Scientist: The target is an HTH arsR-type domain-containing protein from Pseudomonadota.

Target sequence: MDEIFSKCDEATKFLKSFSNQNRLIILCCILDQKRNVTEITQLTGLPQASVSNQLALLRENKLIDCEKRHRERLYYIADPRVLEIMQLLHKFFCQ

Starting minibinder: SDEEELERVIREFLQRIRREAESLGITEEDIEALLDFFTLLIRMYIKKLRTEGLAKNGQDEIRKVQEFLEAAEEIFKIVFRGIIEQ

Modelled complex:
């Protein structure tokens, strides 16, 4: 059915949009706490340019967002499906 | 061997996911993307277990991976919730 095909295609595009090891690690970092780029860089050990690029991609796809607090941007998970998935993965990857 | 058993456990999980996806009418292209995603997660978890020494032995590693695969099946339900529940 055309509607089922369209919904499956959207689900697959959703999976591909965050099925990257670096993006999953970044999402782990902001699951329990909003964090700025410096904190995420320190926690992941990734180059800051790479972290910034990954955050931009995740935000462009509406999976995360940020809020201003004082003079910094704090990132958080904005997509409910991503939140549910990362909550399931938390005990396995985010220890 | 424990490594052969681990590979069998993973293969059986991926085959079950494929059968479930086929029963929902998911296309072969989308099934392959789904299986690629689960393969990525499984590889990341096994790498974590081994690099951090989190499993006591090969059988404990298999048990931890099986626990992880149960959570991975719930991810399938979240992704396709609109199709499964409707």
């Amino acid at each position: 059915m055309d509607e089922i095909f369209s919904k499956c295609d959207e689900a697959t595009k959703f999976l591909k949009s965050f099925s990257n090891q670096n993006r999953l690690i970044i999402l782990c970092c902001i699951l329990d706490q909003k964090r700025n780029v410096t904190e995420i860089t320190q926690l992941t050990g990734l180059p800051q340019a790479s972290v910034s690029n990954q955050l931009a991609l995740l935000r462009e796809n509406k999976l995360i967002d940020c809020e201003k607090r004082h003079r910094e941007r704090l990132y958080y998970i904005a997509d409910p499906r991503v939140l549910e998935i990362m909550q399931l993965l938390h005990k396995f990857f985010c220890q | 061997s424990d490594e052969e058993e681990l590979e069998r456990v993973i293969r059986e999980f991926l085959q079950r996911i494929r059968r479930e996806a086929e029963s929902l009418g998911i296309t072969e292209e989308d099934i392959e993307a789904l299986l690629d995603f689960f393969t990525l997660l499984i590889r990341m978890y096994i790498k974590k277990l081994r690099t951090e020494g989190l499993a006591k032995n090969g059988q404990d590693e298999i048990r931890k991976v099986q626990e992880f695969l149960e959570a991975a099946e719930e991810i399938f339900k979240i992704v396709f919730r609109g199709i499964i529940e409707q």

Colleague: Every structure and outcome here is predicted, and none rests on a binding measurement.

Scientist: The first trial is Phe68Trp, in the binder's third helix, where the phenylalanine rests against target Leu89, Phe92 and Phe93. What happens?

Colleague: Predicted affinity is far lower than for the starting design, which remains the baseline. The binder can no longer be placed with confidence, probably because tryptophan is too bulky for this hydrophobic patch.

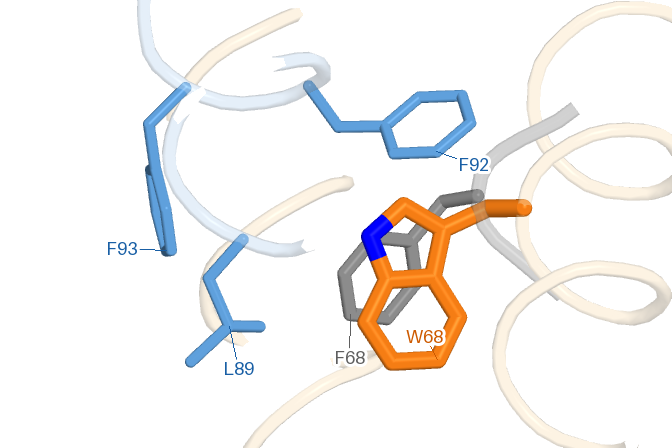
Phe68Trp beside target Leu89, Phe92 and Phe93, with the old side chain gray, the new one orange and target residues blue. These views use one predicted model apiece and draw its polar contacts as dashes; a bond that most other predictions lack is treated as absent in the text.

Scientist: Binder Lys47, in the second helix, has no consistent target contact. What about Lys47Glu?

Colleague: It is predicted to be tolerated, with no gain. Glutamate finds no partner either, which may explain why reversing the charge matters so little.

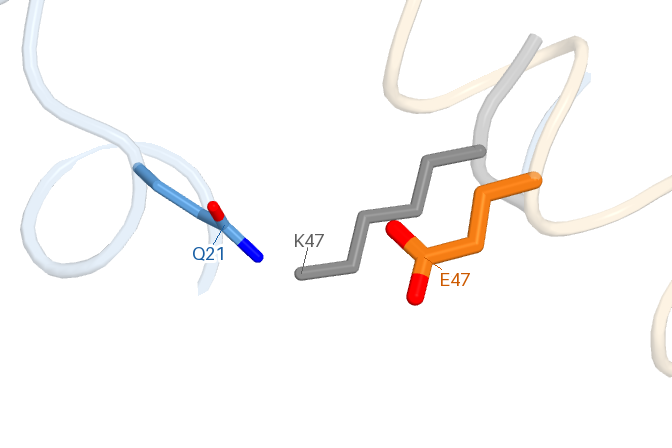
Lys47Glu, shown with target Gln21.

Scientist: Ile75Glu replaces a third-helix residue lying against target Ile85 and Leu89. How does it fare?

Colleague: It is expected to hurt badly, and no reliable binding arrangement emerges. Burying a charge between those hydrophobic side chains is likely very costly.

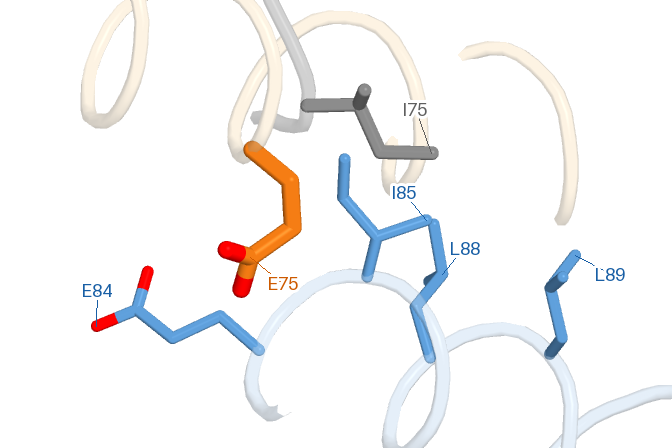
Ile75Glu with target Glu84, Ile85, Leu88 and Leu89.

Scientist: On the same helix, Glu67 forms a salt bridge with target Lys91 and touches Phe92. And Glu67Asp?

Colleague: Predicted affinity is about the same. The shorter aspartate loses the bridge and only grazes Phe92, suggesting that these contacts contribute little.

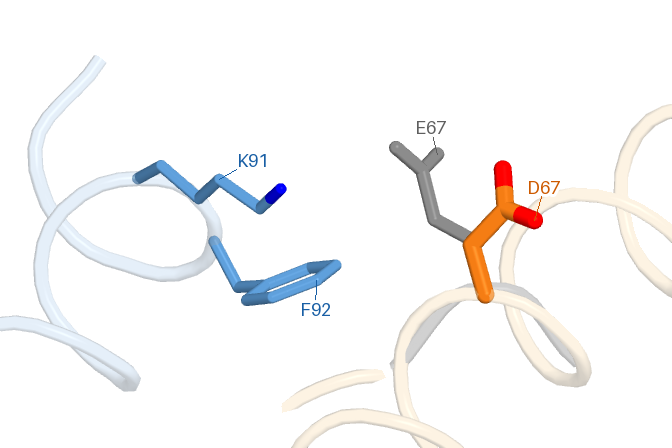
Glu67Asp near target Lys91 and Phe92.

Scientist: What does Thr27Ile do in the binder loop, where threonine meets target Phe5?

Colleague: It is expected neither to help nor to hurt. Isoleucine only brushes Phe5, so its extra hydrophobic surface seems to go unused.

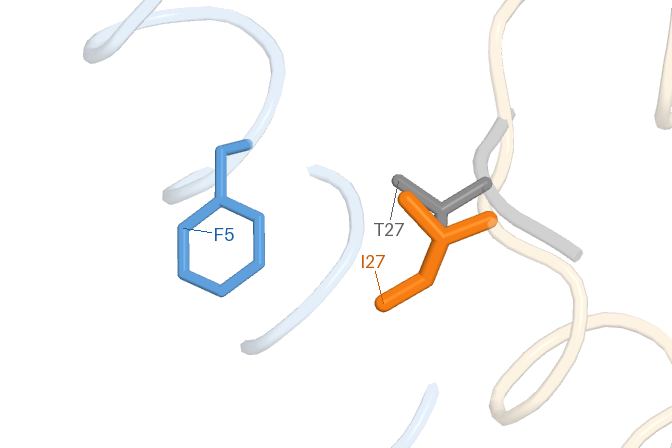
Thr27Ile beside target Phe5.

Scientist: Binder Ile78, in the third helix, sits against target Arg81, Glu84 and Ile85. What follows from Ile78Asp?

Colleague: That mutation is predicted to be severely damaging, leaving the binder's placement uncertain. Aspartate probably both removes hydrophobic packing and repels Glu84.

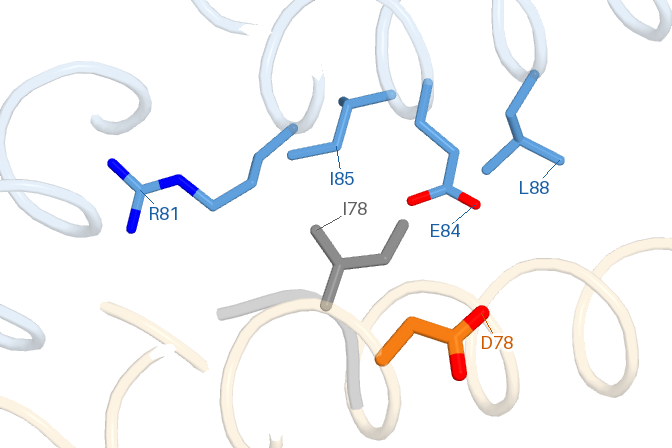
Ile78Asp with target Arg81, Glu84, Ile85 and Leu88.

Scientist: The binder's own Arg81, a turn further along, makes a salt bridge with target Glu84. How about Arg81His?

Colleague: Predicted affinity is lower. Histidine holds no lasting target contact, and some contacts shift elsewhere. Being shorter and mostly uncharged, it presumably cannot replace the bridge.

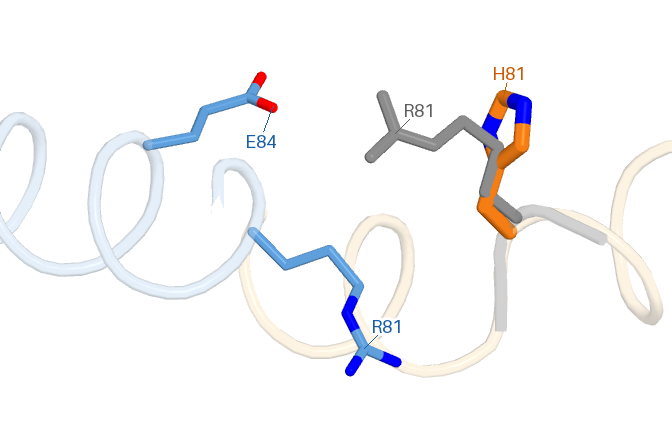
Binder mutation Arg81His with target Arg81 and Glu84.

Scientist: Back at binder Ile75, which contacts target Ile85 and Leu89, what does Ile75Trp give?

Colleague: A large drop in predicted affinity, with no dependable model of the complex. Tryptophan is likely too big. Together with the glutamate result, this suggests that both size and hydrophobicity matter here.

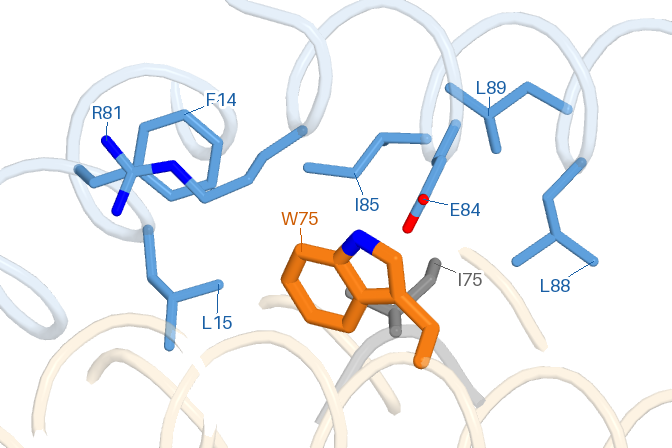
Ile75Trp amid target residues including Phe14, Leu15, Ile85 and Leu89.

Scientist: Val79Phe changes a third-helix residue touching target Ala11, Phe14 and Leu15. What is the outcome?

Colleague: It is predicted to be tolerated, leaving the baseline unchanged. The ring keeps Phe14 and Leu15 and reaches target Phe18 and Ile85, but Ala11 is lost, as are binder loop contacts with target Phe5 and Cys8. The gains and losses may cancel.

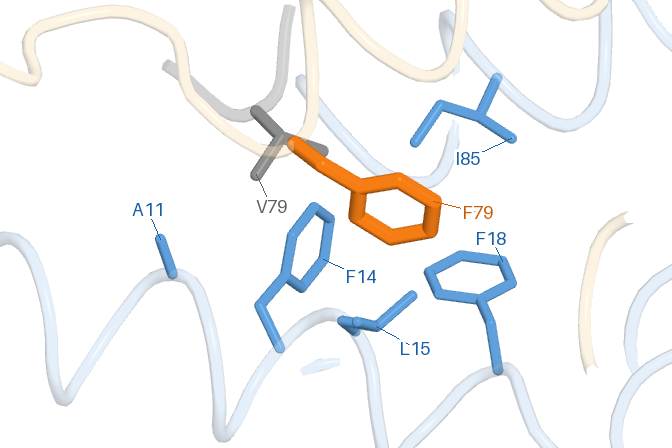
Val79Phe with target Ala11, Phe14, Leu15, Phe18 and Ile85.

Scientist: And Arg81Ile, replacing the binder arginine that pairs with target Glu84?

Colleague: It is expected to hurt. Isoleucine makes no stable target contact, while the remaining interface is unchanged. As with histidine, the lost salt bridge is the likely cause.

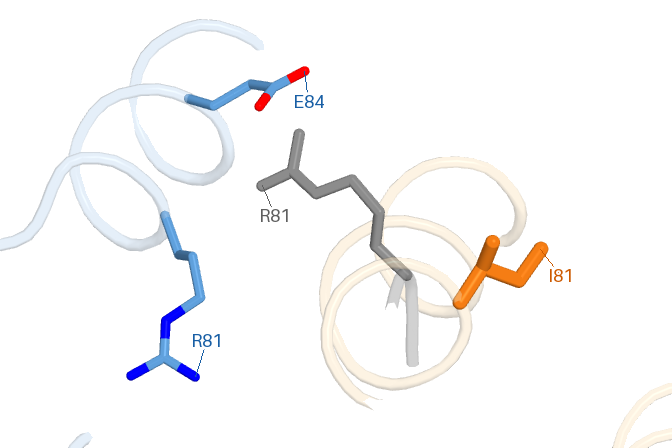
Binder mutation Arg81Ile with target Arg81 and Glu84.

Scientist: Lys64, in the binder's third helix, just skims target Phe92. Does Lys64Arg matter?

Colleague: Predicted affinity hardly moves. Arginine keeps the charge and has no regular partner, so the position appears peripheral.

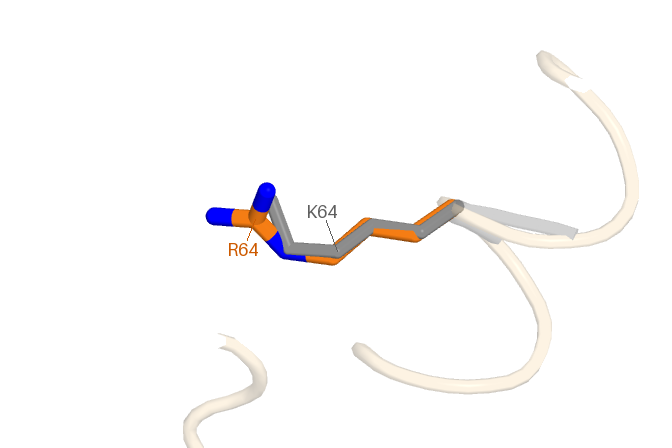
Lys64Arg, with no target residue close enough to draw.

Scientist: Second-helix Asp30 hydrogen-bonds to target Thr12 and lies near the like-charged target Asp9. What about Asp30Gln?

Colleague: The predicted effect is neutral. Glutamine rests against Thr12 without the hydrogen bond. Relief from repulsion may be offset by losing that bond.

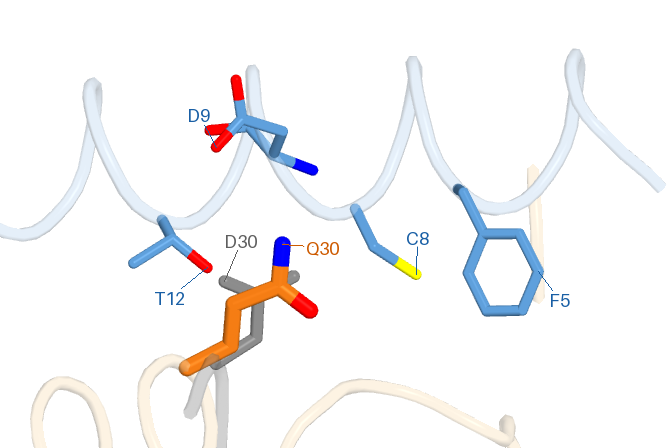
Asp30Gln with target Phe5, Cys8, Asp9 and Thr12.

Scientist: Ile78Ser returns to the isoleucine lying against target Arg81, Glu84 and Ile85. How does it compare?

Colleague: Predicted affinity is lower than the baseline's, though the drop is smaller than with aspartate. Serine hydrogen-bonds to Glu84, which apparently cannot make up for the lost packing.

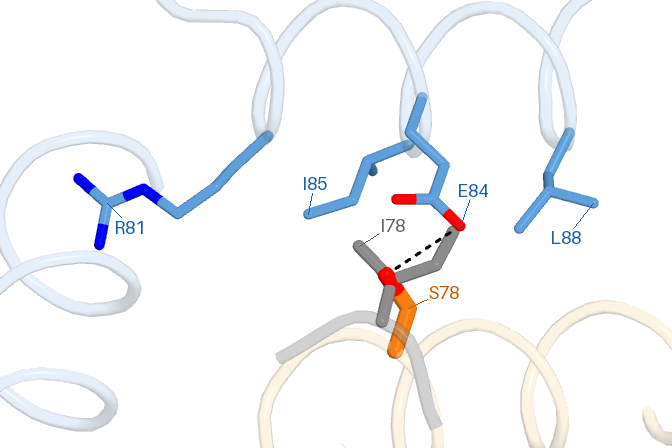
Ile78Ser with target Arg81, Glu84, Ile85 and Leu88.

Scientist: What of Glu67Leu, at the glutamate that bridges to target Lys91 and meets Phe92?

Colleague: It is predicted to be tolerated, without benefit. Leucine makes only glancing contact with Phe92. Again this bridge looks dispensable, unlike the one to target Glu84.

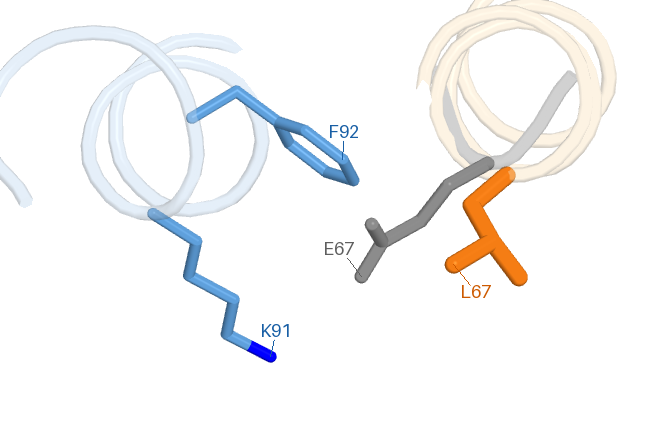
Glu67Leu near target Lys91 and Phe92.

Scientist: Arg43Glu alters a second-helix residue with no persistent target contact. Any effect?

Colleague: Essentially none is predicted. Glutamate also stays unengaged, which probably explains it, although binder Asp30 loses its hydrogen bond to target Thr12.

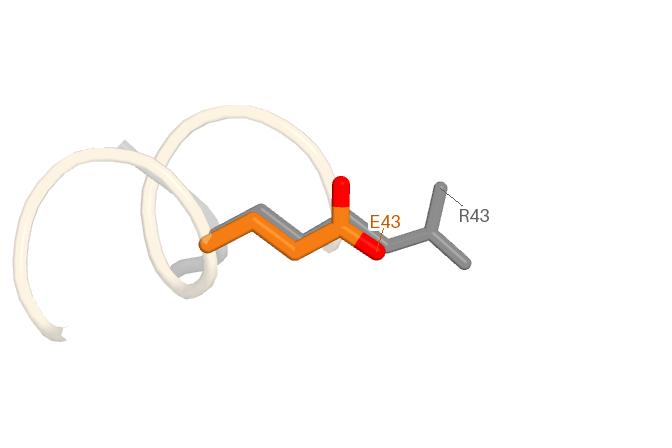
Arg43Glu, with no target residue within drawing distance.

Scientist: Glu74, in the binder's third helix, leans on target Leu88. What does Glu74Lys do?

Colleague: Predicted affinity is far higher, and this becomes the baseline. Lysine still leans on Leu88. Elsewhere, binder Asp30 and Ala33 gain contacts with target Thr12, while the loop releases target Phe5 and Cys8. The contacts don't clearly explain so large a gain. A positive charge might suit the region around target Glu84, but no new salt bridge appears.

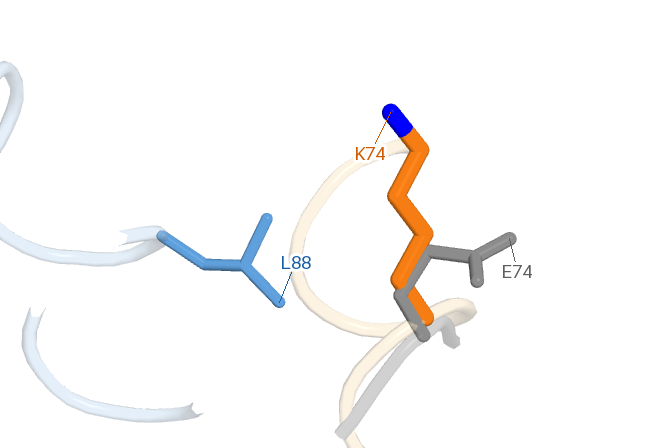
Glu74Lys beside target Leu88.

Scientist: With Lys74 in place, how does Phe68Leu fare, where the ring touches target Leu89, Phe92 and Phe93?

Colleague: It is predicted to be advantageous and is carried forward. Leucine keeps both phenylalanine contacts and gives up Leu89. Given the tryptophan result, a smaller hydrophobic side chain probably fits more comfortably.

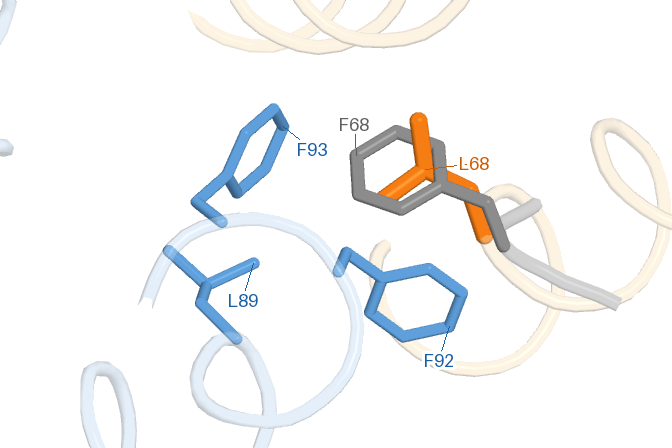
Phe68Leu with target Leu89, Phe92 and Phe93.

Scientist: In this baseline, binder Asp30 touches target Cys8 and Ala11 and hydrogen-bonds to the side chain and backbone of target Thr12. What about Asp30Ala?

Colleague: It is expected to help, and it joins the baseline. Alanine touches Cys8 and hydrogen-bonds to Thr12 through its own backbone. The loop regains target Phe5 and Cys8, and binder Glu29 forms a salt bridge with target Lys16. A small, uncharged residue may let this region settle. Glutamine's neutral result hints that removing the charge is not enough, though that trial has a different baseline.

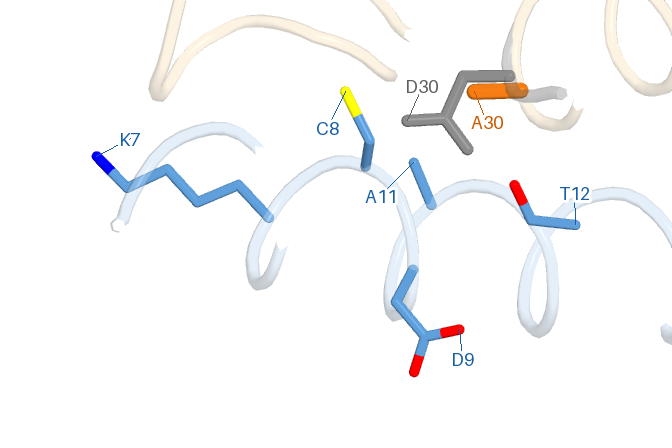
Asp30Ala with target Lys7, Cys8, Asp9, Ala11 and Thr12.

Scientist: And Arg16Ser, in the binder's first helix, where arginine has no sustained target contact?

Colleague: Predicted affinity stays level, so arginine is kept. Serine doesn't engage the target either, suggesting that the position lies outside the interface.

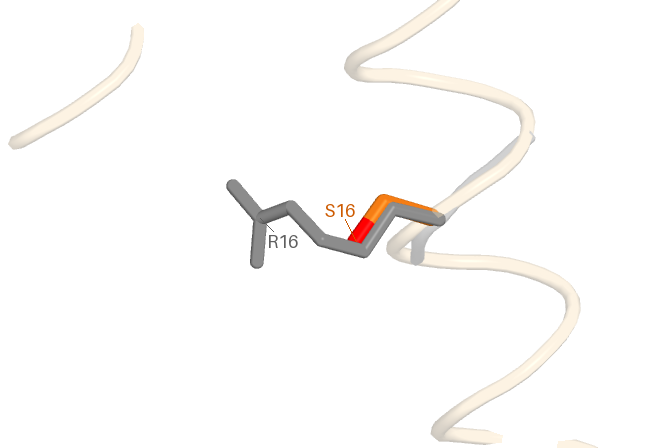
Arg16Ser, with no target residue near enough to show.

Scientist: Which design is best overall?

Colleague: The one combining Glu74Lys, Phe68Leu and Asp30Ala. Its predicted affinity is far higher than the starting design's, and its interface is modelled with confidence.

Final sequence: SDEEELERVIREFLQRIRREAESLGITEEAIEALLDFFTLLIRMYIKKLRTEGLAKNGQDEIRKVQELLEAAEKIFKIVFRGIIEQ

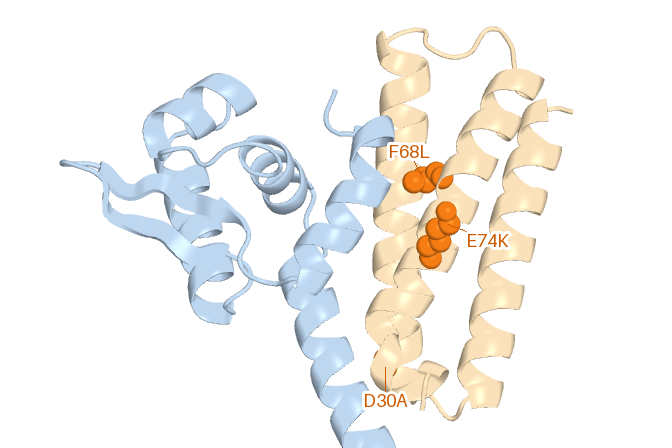
The final complex, with the target pale blue, the binder pale orange and the side chains of Asp30Ala, Phe68Leu and Glu74Lys as orange spheres.

Scientist: So what does this target want from a binder?

Colleague: The predictions favor medium-sized hydrophobic side chains along the binder's third helix: Leu68 against target Phe92 and Phe93, Ile75 against target Ile85 and Leu89, and Ile78 against target Arg81, Glu84 and Ile85. Binder position 79 accepts valine or phenylalanine. Binder Phe37, Leu41, Met44 and Tyr45 extend the modelled hydrophobic face, though no trial tests them.

They also favor positive charge at binder Lys74 and Arg81, the latter paired with target Glu84, and a small, uncharged residue at binder position 30, beside target Cys8 and Thr12. The mutations at binder positions 16, 27, 43, 47, 64 and 67 make little predicted difference. In the binder, the predictions argue against tryptophan at 68 or 75, acidic residues at 75 or 78, trading the packing of Ile78 for a hydrogen bond, and giving up the Arg81 salt bridge.